# Mutating a minibinder against a DUF4298 domain-containing protein

The target, a DUF4298 domain-containing protein: MKKDVIENEKRLNELTDLLNELNEVLDKLEAKTEDLNKLKEYYISEEYMNDVDISNETDEYDDIACGVLSEDLAYDLLGDSHQTSIRMLEIATKMIKEY

The starting binder: SRAEEIQRYSELVQRLIARTARGAKENPERALYFQRLGMEMLVILGKMGGSPDQLRQVYQALLGAAEKAFADDQEKLAEVKAEILRNYEIARAQ

Predicted starting complex, target first:
């Protein structure tokens, strides 16, 4: 049916575009996996505590952005990254099962 | 001093552990992830030379936060407590 061809051509184009966009972002994320782990290791480290102390007690770090030394920003990023990883597994499982 | 640094780290760890129960009802996987970070920090405290009392305080903080975070899932709570105990033993062995 001509209607079926039109509908499925639209689906093909939209899903192709979506998958291409997803793969571009996944490539970037995969390239940053080591950086994410290094951020986690820093956040739980003795060095982090020492840097927080330096930042609070001196002016040594006043000329740089210190958002990473806040308890909230790194904590929230690490948690959000973990939750997104779980979501990615759930979506992938759904796609494979329905395949 | 080194002893003061170890005590400050112990206090930092306990503050971070206390946060793990917040929002756990809505997001238990996120709470579990942070519980495991707290366990890694307990082992780090052991490697730094944390005293038996300091290690026990962090261990008890992990247990308390886990009880709040997983109150509605007793099987999960038991599993998490066993994992906390294993990491406490590792920390004590440092």

All structures and binding outcomes here were predicted by computation, and none has been measured.

## 1. E5F and Y33K

The binder's Glu5 sat near the like-charged target Glu46, while its Tyr33 rested against target Leu78 and His82. With E5F and Y33K, predicted binding came out far weaker than for the starting design. No reliable pose emerged, so neither mutation could be singled out.

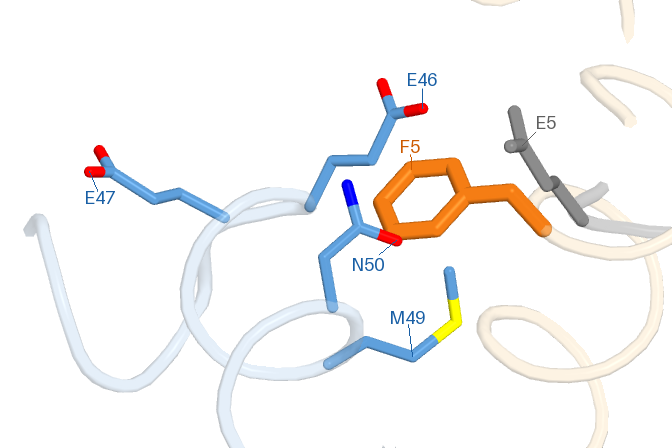
E5F laid onto the earlier pose near target Glu46, Glu47, Met49 and Asn50, with the old side chain gray, the new one orange and the target blue. In every panel, a dashed line is a polar contact in that particular model; a bond that most other predictions lack is treated as absent in the text.

## 2. E5K

This candidate changed only the binder's Glu5, reversing its charge beside target Glu46. E5K was a predicted improvement for binding and became the current lead. Lys5 hydrogen-bonded to target Asn50, and removing the repulsion on this acidic surface probably helped.

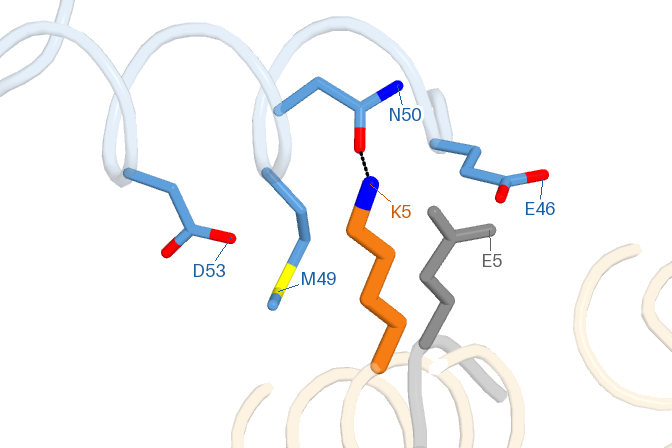
E5K with target Glu46, Met49, Asn50 and Asp53.

## 3. L37V

The binder's Leu37, on helix 2, lay against target Lys40 and Ile44. L37V produced no net change in computed binding and was not kept. The shorter valine only grazed both residues, suggesting that snug contact here mattered little.

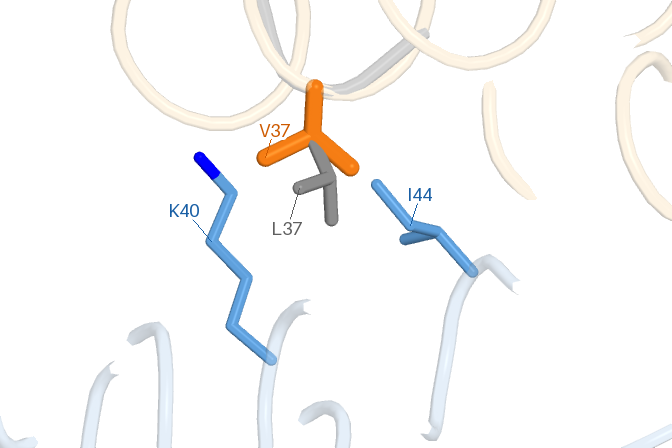
L37V with target Lys40 and Ile44.

## 4. R19S

The binder's Arg19, on helix 1, formed salt bridges with target Asp72 and Asp76 and leaned on Tyr75. Under R19S, predicted affinity fell sharply, and the complex could not be modelled with confidence. Serine probably lacked both the reach and the charge to replace arginine.

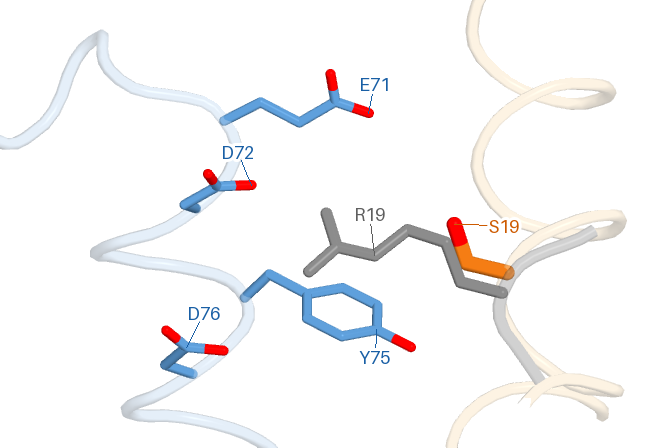
R19S with target Glu71, Asp72, Tyr75 and Asp76.

## 5. R19L and F34V

The binder's Arg19 and Phe34 both touched target Tyr75, with Arg19 also pairing with the aspartates and Phe34 covering Gly79. Relative to the current lead, R19L with F34V seemed to strongly disfavor the modelled complex. No dependable pose was found, and losing the charge, the ring or both could have been responsible.

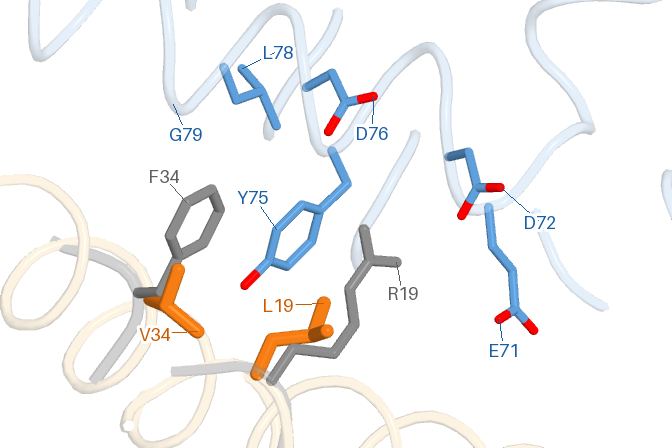
R19L and F34V laid onto the earlier pose near target Glu71, Asp72, Tyr75, Asp76, Leu78 and Gly79.

## 6. R8N

The binder's Arg8 lay along target Met49 and formed a salt bridge with Asp53. With R8N, predicted binding came out weaker than for the current lead. Asparagine kept the Met49 contact, so the lost salt bridge was the likely cost.

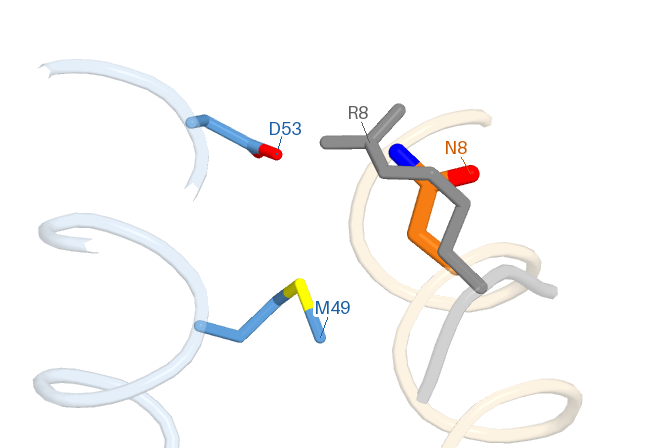
R8N with target Met49 and Asp53.

## 7. E29R and E40D

The binder's Glu29 brushed target His82 and Ile86. Its Glu40 paired with target Lys40 and touched Ile44, though close to the like-charged Glu41. Together, E29R and E40D were a predicted setback for binding.

Arg29 met target Ile86 and gained a salt bridge to Glu90, but Asp40 lost the one to Lys40 and scarcely reached Ile44. The binder's Arg30 also lost a hydrogen bond to the target's Gly79 backbone. These losses may have outweighed the gain, though neither mutation was tried alone.

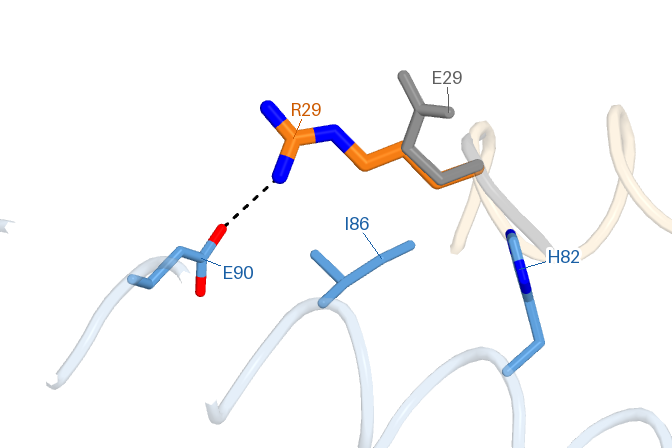
E29R with target His82, Ile86 and Glu90.

## 8. E4R and L12F

The binder's Glu4 had no lasting target contact, while its Leu12 nestled against target Tyr48, Met49 and Glu71. E4R with L12F produced a gain in computed binding, and this candidate became the current lead.

Arg4 formed a salt bridge with target Glu57, and Phe12 kept leucine's contacts while also reaching Tyr43. Better charge matching and fuller packing were both plausible reasons, and their shares could not be separated.

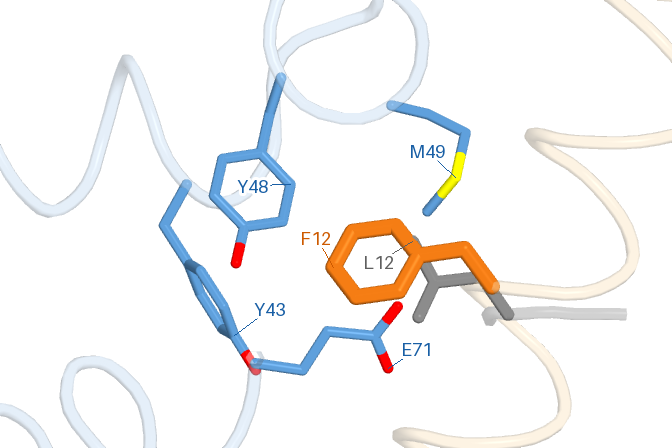
L12F with target Tyr43, Tyr48, Met49 and Glu71.

## 9. R19Y

In the current lead, the binder's Arg19 paired with target Glu71 and Asp72 and lay against Tyr75. Under R19Y, predicted affinity dropped steeply. Tyrosine preserved the Tyr75 contact but not the salt bridges, suggesting that bulk could not substitute for positive charge.

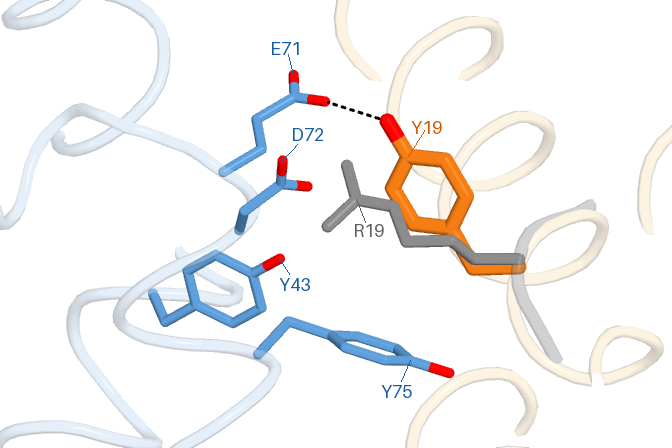
R19Y with target Tyr43, Glu71, Asp72 and Tyr75.

## 10. R4G and R19T

The binder's Arg4 paired with target Glu57, and its Arg19 with Glu71 and Asp72. R4G with R19T seemed to heavily disfavor the predicted complex. Gly4 made no stable contact, and Thr19 offered only a hydrogen bond to target Tyr75. Given the earlier single mutations, losing Arg19 may have been enough, though Gly4 could have added to the damage.

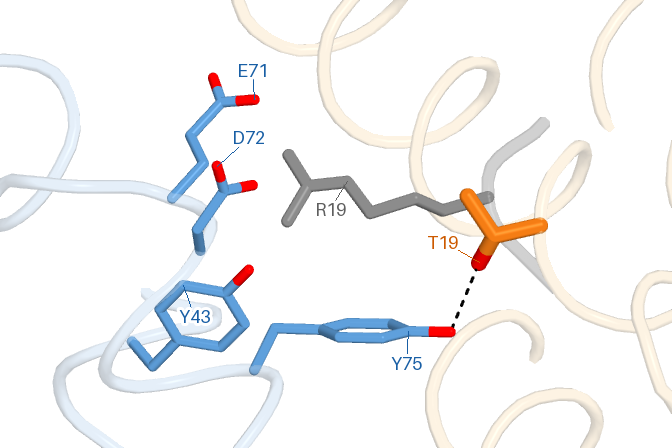
R19T with target Tyr43, Glu71, Asp72 and Tyr75.

## 11. F34V

The binder's Phe34 covered target Tyr75, Leu78 and Gly79. With F34V alone, computed binding came out far weaker than for the current lead. Valine touched only Tyr75, and the binder's Arg30 lost its hydrogen bonds to target Gly79 and Gln83. Glycine leaves room on a helix surface, which the ring probably filled better than valine could.

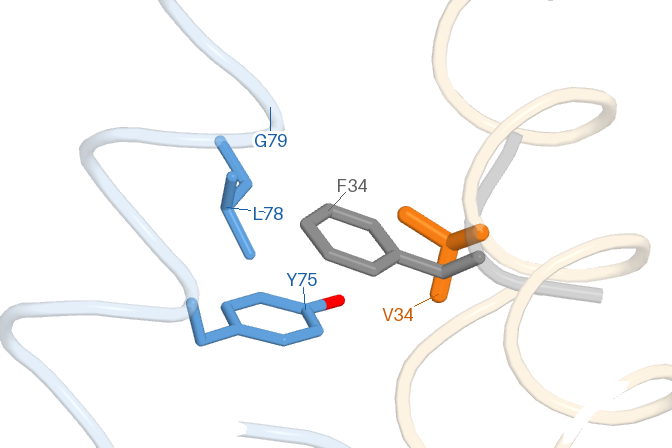
F34V with target Tyr75, Leu78 and Gly79.

## 12. F12Y

The binder's Phe12 sat among target Tyr43, Tyr48, Met49 and Glu71. F12Y was a neutral change for predicted binding, so Phe12 stayed. Tyrosine traded packing against Tyr43 for a hydrogen bond to its backbone and kept the other contacts, apparently an even exchange.

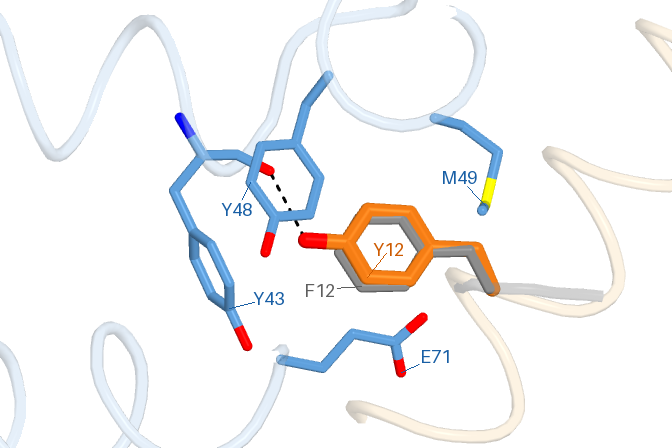
F12Y with target Tyr43, Tyr48, Met49 and Glu71.

## 13. Y33Q

The binder's Tyr33 rested against target Leu78 and His82. Y33Q produced a large loss in modelled binding. Glutamine still touched His82 and hydrogen-bonded to the Leu78 backbone, but the binder's Arg30 again lost its bonds to target Gly79 and Gln83. The ring's broad face probably helped seat this part of helix 2, which would also fit the result for candidate 1.

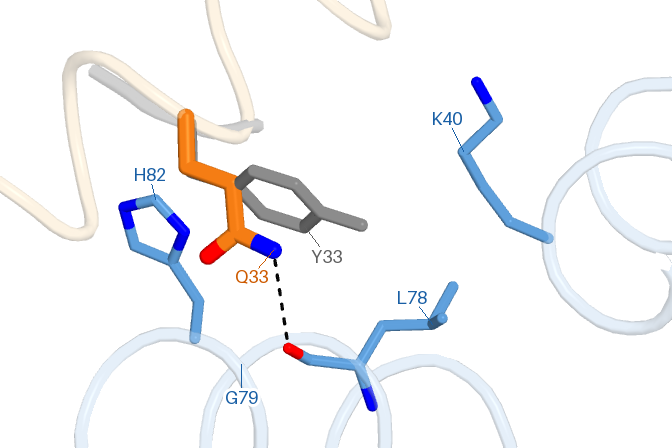
Y33Q with target Lys40, Leu78, Gly79 and His82.

## 14. R15E and R19L

The binder's Arg15 and Arg19 both paired with target Glu71, and Arg19 also engaged Asp72 and Tyr75. Under R15E and R19L, predicted affinity moved far downward, leaving no trustworthy pose. Removing both positive charges and adding a negative one probably clashed with this acidic patch, though the effect of R15E alone remained unknown.

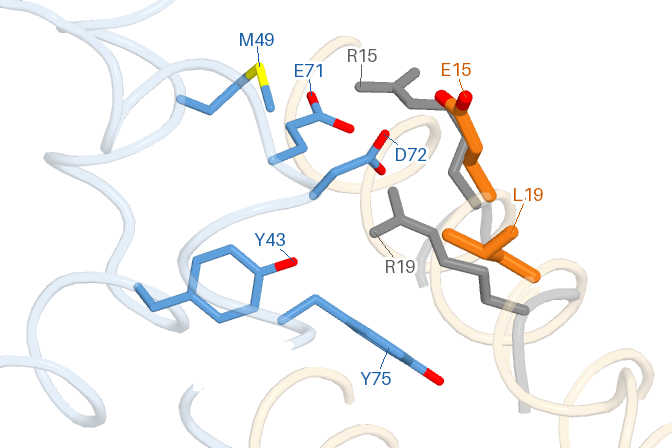
R15E and R19L laid onto the earlier pose near target Tyr43, Met49, Glu71, Asp72 and Tyr75.

## 15. F12R

This candidate replaced the binder's Phe12, whose ring touched target Tyr43, Tyr48, Met49 and Glu71. F12R seemed to leave predicted complex formation unaffected and was not carried forward. Arginine lay against the tyrosines and methionine, hydrogen-bonded to the Tyr43 backbone and paired with Glu71. Its long chain and polar tip apparently made up for the ring.

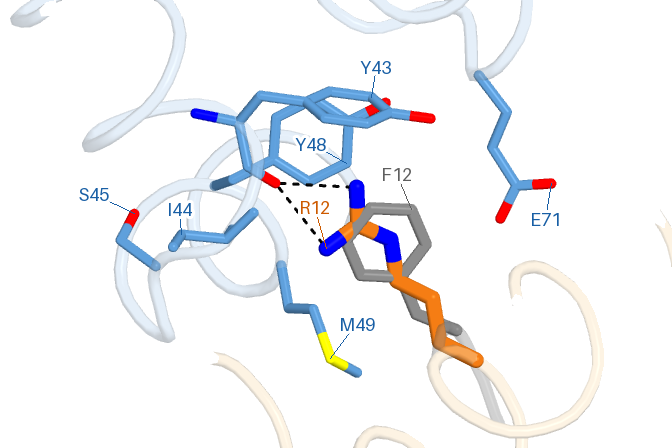
F12R with target Tyr43, Ile44, Ser45, Tyr48, Met49 and Glu71.

## 16. Q35I

The binder's Gln35, on helix 2, had no persistent contact with the target. With Q35I, predicted binding came out stronger, making this candidate the current lead. Ile35 made no lasting contact either, so its own contacts could not explain the gain. The binder's Thr20 acquired a hydrogen bond to target Tyr75, perhaps through a small shift in the helices.

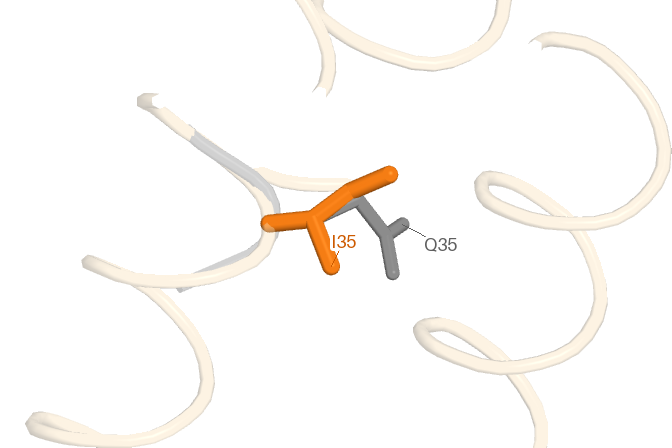
Q35I, with no target residue close enough to be drawn.

## 17. R4I and M41W

The binder's Arg4 now paired with target Asp53 and Glu57, while its Met41 touched target Ile44. R4I with M41W was a setback for computed binding. Trp41 reached target Tyr43 as well as Ile44, but Ile4 made no steady contact, and the binder's Tyr9 lost its packing against target Ile44 and Glu46. Either the missing salt bridges or crowding by tryptophan could have been the cause.

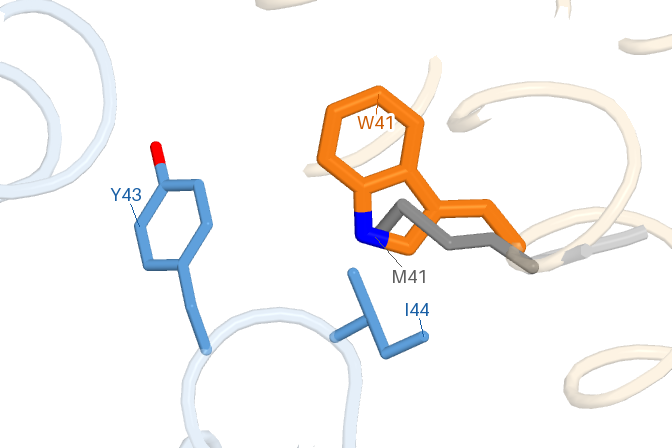
M41W with target Tyr43 and Ile44.

## The final design

The best design was candidate 16, carrying E4R, E5K, L12F and Q35I. It had a confidently modelled interface and was predicted to bind far better than the starting design.

Its sequence: SRARKIQRYSEFVQRLIARTARGAKENPERALYFIRLGMEMLVILGKMGGSPDQLRQVYQALLGAAEKAFADDQEKLAEVKAEILRNYEIARAQ

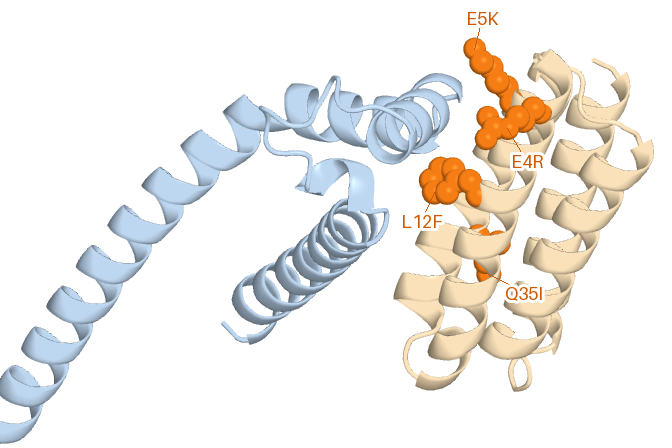
The final complex, with the target pale blue, the binder pale orange and the side chains that differ from the start as orange spheres.

## What this target wants from a binder

The predictions favor positive charge along binder helix 1, facing the target's acidic residues. Arg19, beside target Asp72, Tyr75 and Asp76, had the strongest support, as every candidate that replaced it fared far worse. Arg8 near target Asp53 also mattered. Arg2, Arg4 and Arg15 formed further salt bridges but were never tested alone. At binder position 5, lysine was preferred to glutamate, although it held no steady contact in the final model.

On helix 2, the predictions favor aromatic rings at positions 33 and 34, covering target Tyr75, Leu78, Gly79 and His82. Binder position 12, among target Tyr43, Tyr48, Met49 and Glu71, accepted phenylalanine, tyrosine or arginine about equally. Position 37 tolerated valine, and isoleucine at 35 seemed to help indirectly.

The changes to avoid, by these predictions, are removing the charge at binder position 8 or 19, putting an acid at position 5 beside target Glu46, and replacing the rings at 33 and 34 with smaller or polar side chains.